Researcher: What is the target, and where does the binder sit?

Modeller: It is a TIM44-like domain-containing protein from Lactococcus lactis subsp. cremoris. The binder, a nanobody, sits against several strands and an adjoining loop. All structures here, and all verdicts on binding, are computed rather than measured.

Researcher: The target sequence is: MNDPALAQEIEEIFLNVQEAWDKQDLQSLSPFYGDQLYEKHQKVLEKMRNKGQINHTRSAILDGITRYKEIKDNQFEVDLYFVAIDYLVSIDSGQIISGNNQYRREFKQRWTFSGQKGALRVEKMREFKI

The starting nanobody, numbered sequentially rather than by an antibody scheme, is: QVQLVESGGGLVQAGGSLRLSCAASGSIISNAYTGWYRQAPGKQRELVAAITRRGRIEYADSVKGRFTLSRDNAKNTVYLQMNSLKPEDTAVYYCNVNRGTQYWGQGTQVTVSS

Backbone model:
Amino acid sequence: MNDPALAQEIEEIFLNVQEAWDKQDLQSLSPFYGDQLYEKHQKVLEKMRNKGQINHTRSAILDGITRYKEIKDNQFEVDLYFVAIDYLVSIDSGQIISGNNQYRREFKQRWTFSGQKGALRVEKMREFKI
Amino acid sequence: QVQLVESGGGLVQAGGSLRLSCAASGSIISNAYTGWYRQAPGKQRELVAAITRRGRIEYADSVKGRFTLSRDNAKNTVYLQMNSLKPEDTAVYYCNVNRGTQYWGQGTQVTVSS
């Protein structure tokens, strides 16, 4: 990423998303989530809670921002490479259903942003298997 | 199959230094999240230091300023320089490589005498 101010804003949003997801508090992200993404992620969290499950994402480190690509309507895409602790637990028992709560694993996601620097909103997130 | 070989552990007086090495088969270290964990008797294994694929380094708060992690991609090796050692640093130190699957070395003992 050859724009330090843009990279810093993207990293700040990224870290806030991880924390809000971990705390089940997506409402704190409404200023920087597009409306459709917000509704989508609220439904995902609701389904997990209906199953008695919580997904935790902790200790995230953003490792790289690559593949900057402008698209229509003042939007751009980037690929985010990061590591984090990621695991799913049962609310009732506290047992780990999947993942690991001690070791980070690698992720790659493609995020679509809209808006201008200082006022970015996330419109889409796509996960890639690595 | 990836194999990790740790070396450089031993007995040292408080205030002393040790350098741990972890060599891997293949080029796995240069392309993976790699680091060191340690485990003292009766305690959980804890992160000491790790380096990402793209070179970002994180240290546990208890070792910041005393330990330095480095990676030599040509030798497919990661190093942990441990300075100003304290008795509470006594543990078995494990090399870890994460590349879809977690790979662990056999461990190397570090003992810091007061």
């Amino acid at each position: 990423m050859n724009d330090p101010a843009l990279a810093q804003e993207i990293e700040e949003i990224f870290l806030n998303v991880q924390e809000a997801w971990d705390k089940q508090d997506l409402q704190s992200l409404s200023p920087f989530y597009g409306d459709q993404l917000y509704e989508k992620h609220q439904k995902v969290l609701e389904k997990m809670r209906n199953k008695g499950q919580i997904n935790h994402t902790r200790s995230a480190i953003l490792d790289g921002i690559t593949r900057y690509k402008e698209i229509k309507d003042n939007q751009f895409e980037v690929d985010l490479y990061f590591v984090a602790i990621d695991y799913l637990v049962s609310i009732d028992s506290g047992q780990i259903i999947s993942g690991n709560n001690q070791y980070r694993r690698e992720f790659k996601q493609r995020w679509t942003f809209s808006g201008q620097k200082g006022a970015l909103r996330v419109e889409k997130m796509r996960e890639f298997k690595i | 199959q990836v194999q990790l070989v740790e070396s450089g552990g031993g007995l040292v007086q408080a205030g002393g230094s040790l350098r741990l090495s972890c060599a891997a088969s293949g080029s796995i270290i240069s392309n993976a999240y790699t680091g060191w964990y340690r485990q003292a008797p009766g305690k959980q294994r804890e992160l000491v230091a790790a380096i990402t694929r793209r070179g970002r380094i994180e240290y546990a708060d208890s070792v910041k300023g005393r330990f330095t992690l480095s990676r030599d991609n040509a030798k497919n090796t990661v190093y942990l320089q441990m300075n100003s050692l304290k008795p509470e640093d006594t543990a078995v130190y494990y090399c870890n490589v994460n590349r879809g699957t977690q790979y662990w070395g056999q461990g190397t003992q570090v003992t810091v005498s007061s």

For the opening round, characterise the effect of the binder mutation R54A.

Modeller: Unfavourable: predicted binding suffers. R54, in CDR2, lies against target D63 and Y81 and hydrogen-bonds to D63 through its backbone. Alanine yields no reliable model of the complex, which suggests the long side chain helps seat the loop.

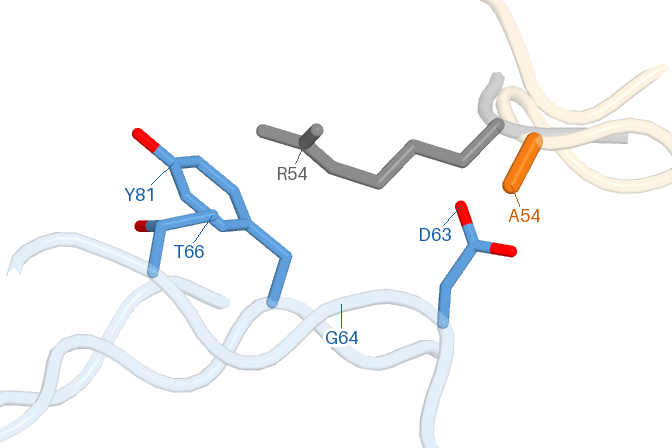
R54A near target D63 and Y81, with the old side chain gray, the new one orange and target residues blue. Here and below, any dashes link polar atoms that lie close in one sampled model; a bond that most other predictions lack is treated as absent in the text.

Researcher: Where does Q102T land relative to the current lead?

Modeller: On par in predicted binding, so it is not kept. Glutamine and threonine at this CDR3 position both rest against target Y103, a contact that apparently tolerates a shorter neutral side chain.

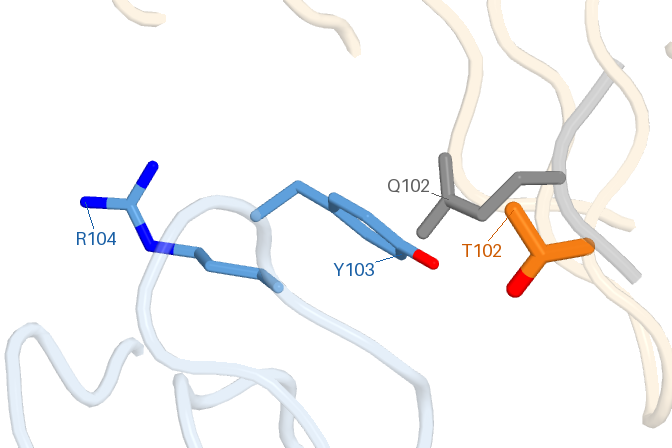
Q102T beside target Y103 and R104.

Researcher: Weaker or stronger with R56K?

Modeller: Stronger, by prediction, and it becomes the current lead. In CDR2, lysine keeps arginine's hydrogen bond to the target's L62 backbone but gives up a salt bridge to E11. Meanwhile, binder R54 gains a salt bridge to target D63, and binder R45 meets target Y103, so the benefit may be indirect.

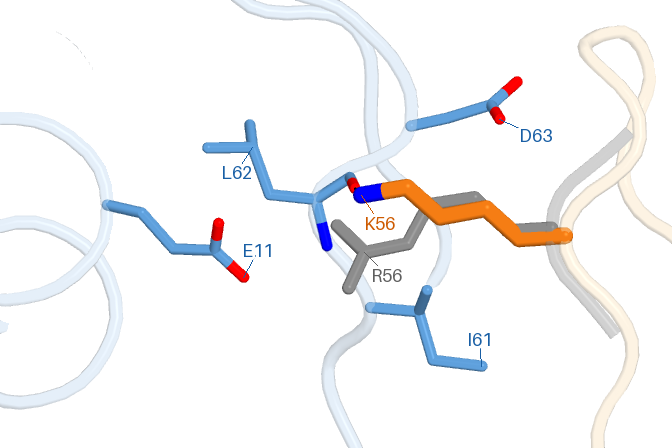
R56K with target E11, I61, L62 and D63.

Researcher: Does E58D give better affinity than the current lead has?

Modeller: Yes, far better predicted affinity, and it is carried forward. Both acids at this CDR2 position touch target I61 and form a salt bridge with R104. Binder R53 gains contacts with target D63 and E106, while some others disappear, including binder R45's. The shorter acid may let the loop settle better, though the contacts hardly explain so large a gain.

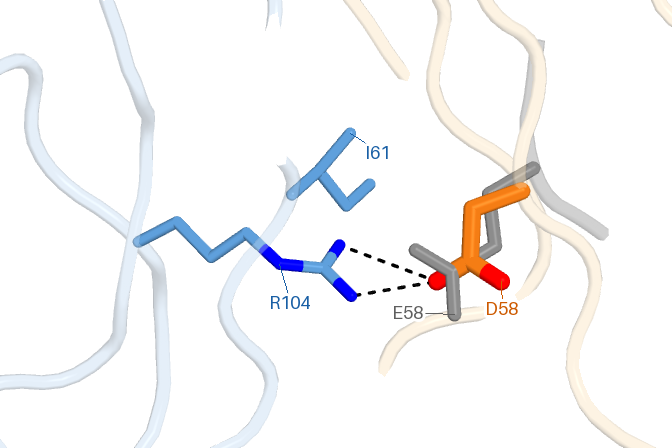
E58D beside target I61 and R104.

Researcher: Consider Q102E. Does it raise, lower or preserve binding?

Modeller: It lowers predicted binding. In the current lead, binder Q102 hydrogen-bonds to the backbone of target R104. Glutamate stays against target Y103 and bonds to it instead. The amide can donate a hydrogen bond where the carboxylate cannot, which may be the difference.

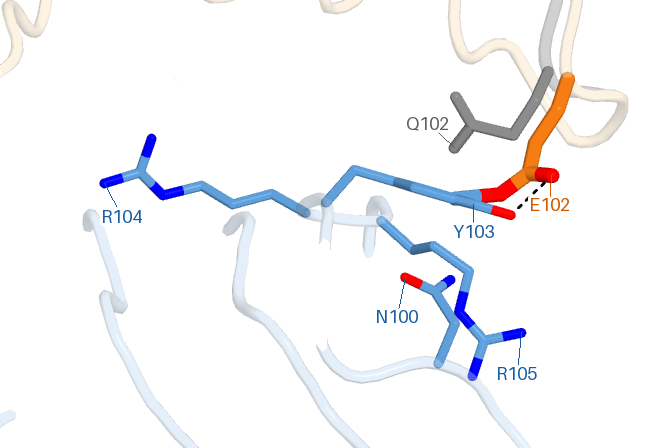
Q102E with target Y103, R104 and R105.

Researcher: How would you characterise Y33D?

Modeller: Very unfavourable: modelled binding suffers greatly. Y33, in CDR1, spans target V83, R104 and E106 and hydrogen-bonds to R104. With aspartate, the binder cannot be placed with confidence. A short acid probably covers too little surface and may repel E106.

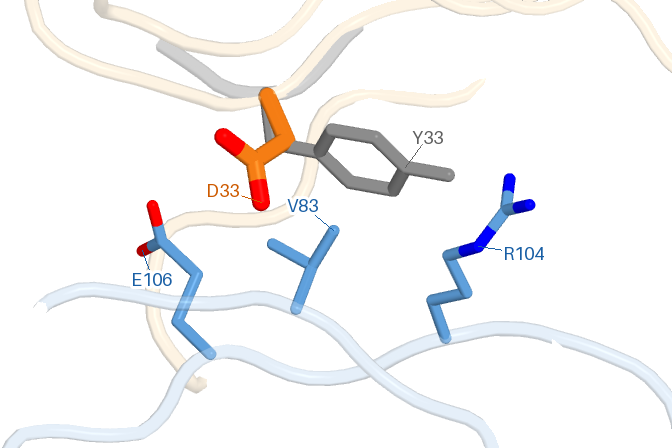
Y33D laid onto the earlier design's pose, with target V83, R104 and E106.

Researcher: Where does T52Y land against the current lead?

Modeller: Far below it in the predictions. T52, in CDR2, nestles against target I61 and D63 and hydrogen-bonds to D63. Tyrosine gives no dependable arrangement, plausibly because its ring is too large for that space.

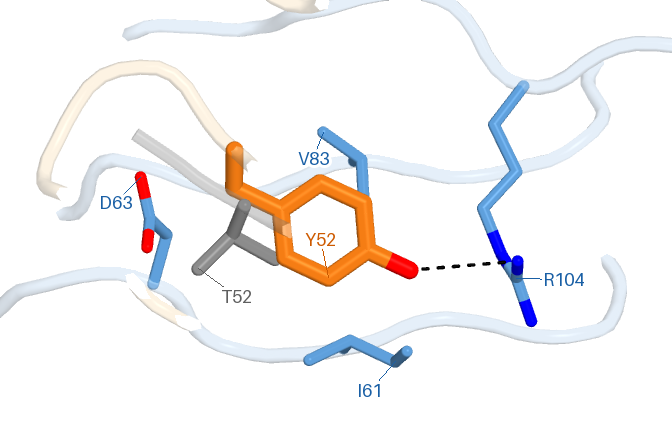
T52Y among target I61, D63, V83 and R104.

Researcher: Is the binder weaker or stronger with Y33P?

Modeller: Weaker, as computed. Proline touches only target E106, losing tyrosine's contacts with V83 and R104, including the hydrogen bond. Its compact ring seems unable to reach across the patch.

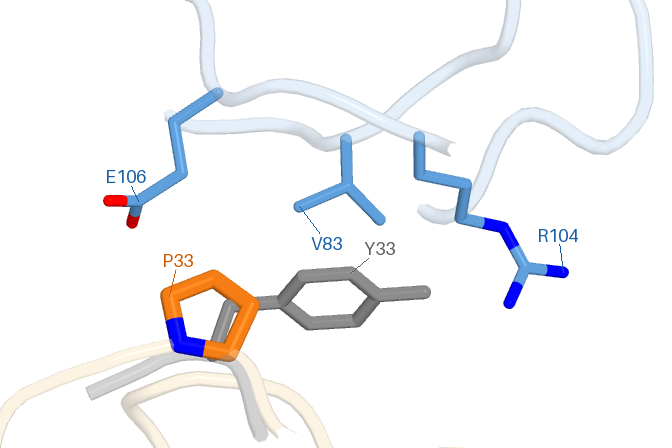
Y33P facing target V83, R104 and E106.

Researcher: Does G55P improve affinity?

Modeller: No, expected affinity is far poorer. G55, in CDR2, only grazes target D63, so direct contacts explain little, yet proline leaves no trustworthy model of the complex. The loop may need a backbone shape that glycine allows and proline forbids.

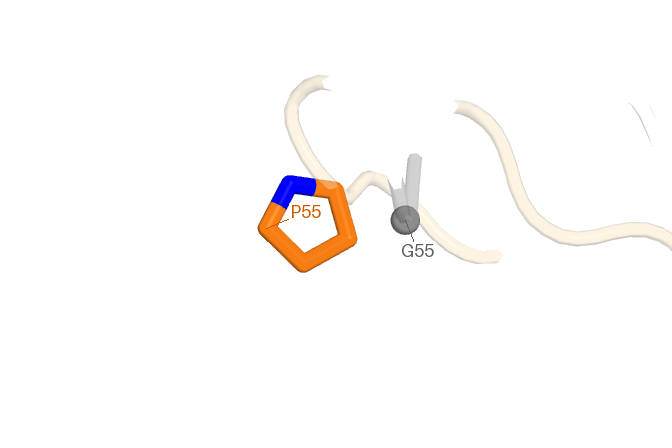
Close-up of G55P, with no target residue near enough to draw.

Researcher: Does R54S raise, lower or preserve binding?

Modeller: It lowers computed binding. Serine hydrogen-bonds to both the side chain and backbone of target D63, but loses arginine's salt bridge there and its packing against G64 and Y81. Extra hydrogen bonds apparently do not replace charge and reach.

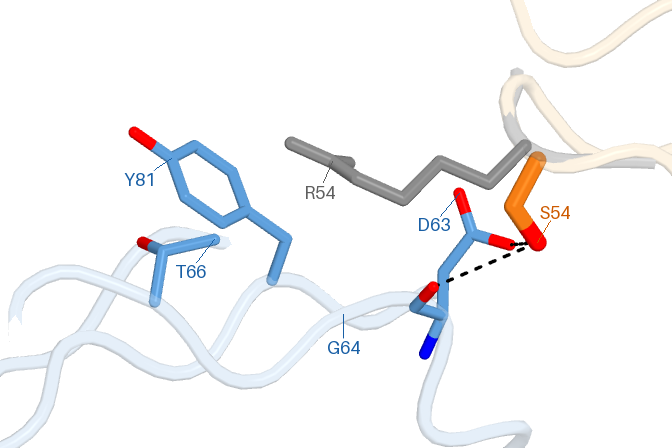
R54S near target D63, G64 and Y81.

Researcher: What is the effect of Y33L?

Modeller: Unfavourable: predicted binding falls. Leucine still meets target V83 and R104, but misses E106 and cannot make tyrosine's hydrogen bond to R104. Binder R53 and R54 also lose contacts. Hydrophobic bulk alone seems insufficient here.

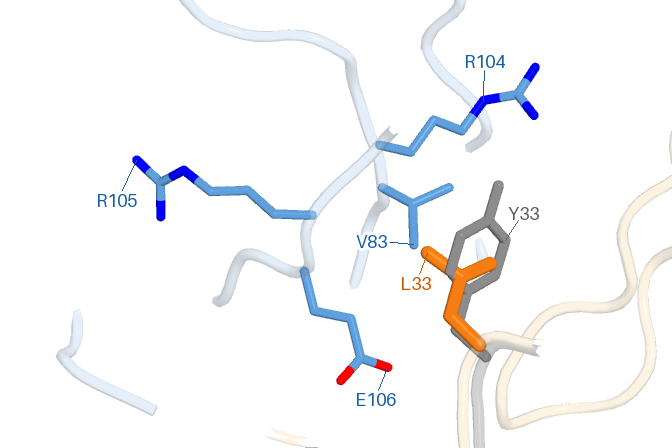
Y33L with target V83, R104 and E106.

Researcher: Where does K56H stand relative to the current lead?

Modeller: Far below it in modelled binding. In the lead, lysine lies against target I61 and hydrogen-bonds to the L62 backbone. Histidine keeps the I61 contact but bonds to D63 instead, and binder R53 loses its backbone bond to D63. The ring may be unsettling the network around that aspartate.

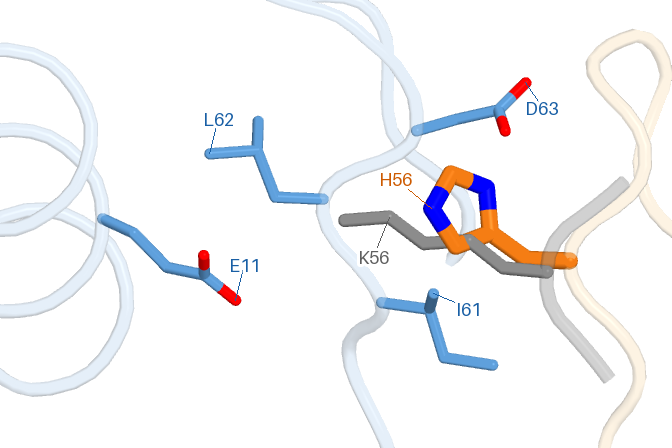
K56H beside target I61, L62 and D63.

Researcher: Weaker or stronger with K56T?

Modeller: Much weaker, by prediction. Threonine also bonds to target D63, leaving both I61 and L62. Binder R53 loses its backbone bond to D63, and binder R54 its salt bridge. Threonine is probably too short to do lysine's job.

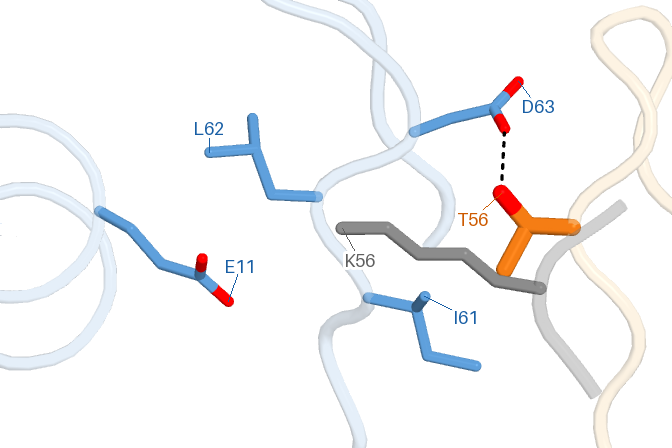
K56T near target I61, L62 and D63.

Researcher: Does K56Y give better affinity?

Modeller: No, far poorer predicted affinity. Tyrosine rests on target I61 and D63 without bonding to L62. Binder R53 and R54 lose their backbone bonds to D63, and binder Y33 its bond to target R104. Histidine, threonine and tyrosine all miss the L62 bond that arginine and lysine make, suggesting that a long, flexible, positive donor suits this spot.

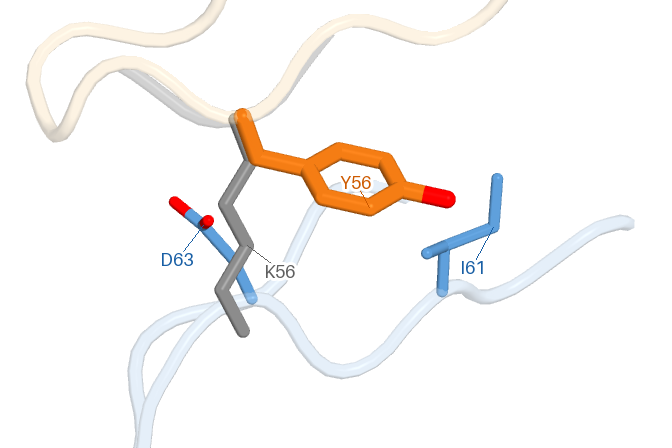
K56Y with target I61 and D63, the old binder laid onto the new pose.

Researcher: Consider N98Y. Is binding raised, lowered or preserved?

Modeller: Raised, in the prediction, and this becomes the current lead. Asparagine at this CDR3 position only brushes target R104, R105 and E106, whereas tyrosine lies against R105 and E106. Its ring plausibly offers a broad surface to their long side chains. Binder K56 also gains packing against target L62.

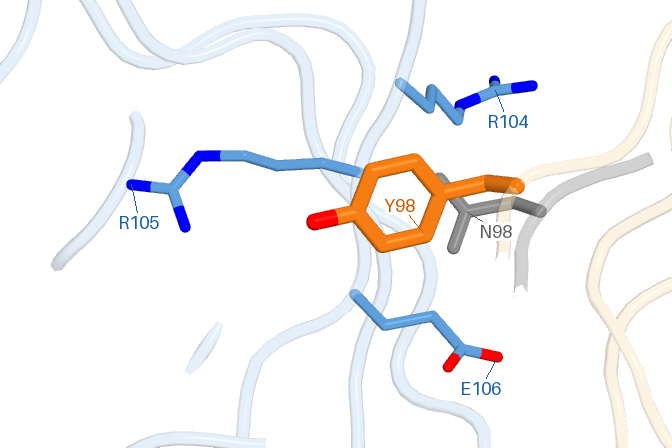
N98Y beside target R104, R105 and E106.

Researcher: Characterise the effect of T52N.

Modeller: Strongly unfavourable: computed binding drops sharply. Threonine touches and hydrogen-bonds to target D63, while asparagine leaves the binder's placement uncertain. Both asparagine and tyrosine can donate hydrogen bonds, so threonine's small size and hydroxyl position are probably what matter.

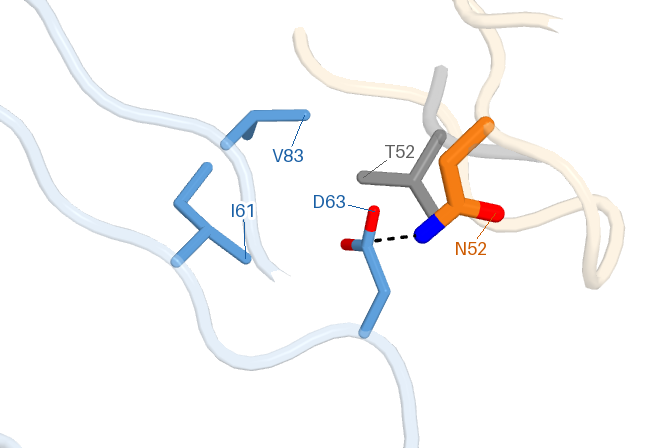
T52N among target I61, D63 and V83.

Researcher: Which design is best across all the rounds?

Modeller: The one carrying R56K, E58D and N98Y. It is predicted to bind far better than the start, and its modelled interface is confident. Its sequence is: QVQLVESGGGLVQAGGSLRLSCAASGSIISNAYTGWYRQAPGKQRELVAAITRRGKIDYADSVKGRFTLSRDNAKNTVYLQMNSLKPEDTAVYYCNVYRGTQYWGQGTQVTVSS

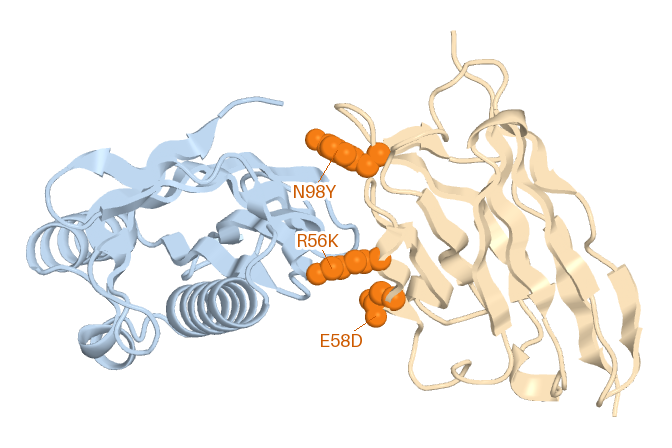
The final complex, with the target pale blue, the binder pale orange and the side chains changed by R56K, E58D and N98Y as orange spheres.

Researcher: So what does this target want from a binder?

Modeller: The predictions favour a CDR2 fitted to the target strand from I61 to D63. On the binder, that means a small hydroxyl side chain at 52 and arginine at 54, both engaging target D63, with glycine at 55 and lysine at 56 reaching the target's L62 backbone. At binder position 58, aspartate is much preferred to glutamate opposite target R104.

Along the target's R104 to E106 stretch, they favour binder tyrosines at 33 and 98, and a neutral residue over glutamate at 102. They argue against smaller residues at 33 or 54, larger ones at 52, proline at 55, and short or ring-bearing side chains at 56, even when those add contacts with target D63.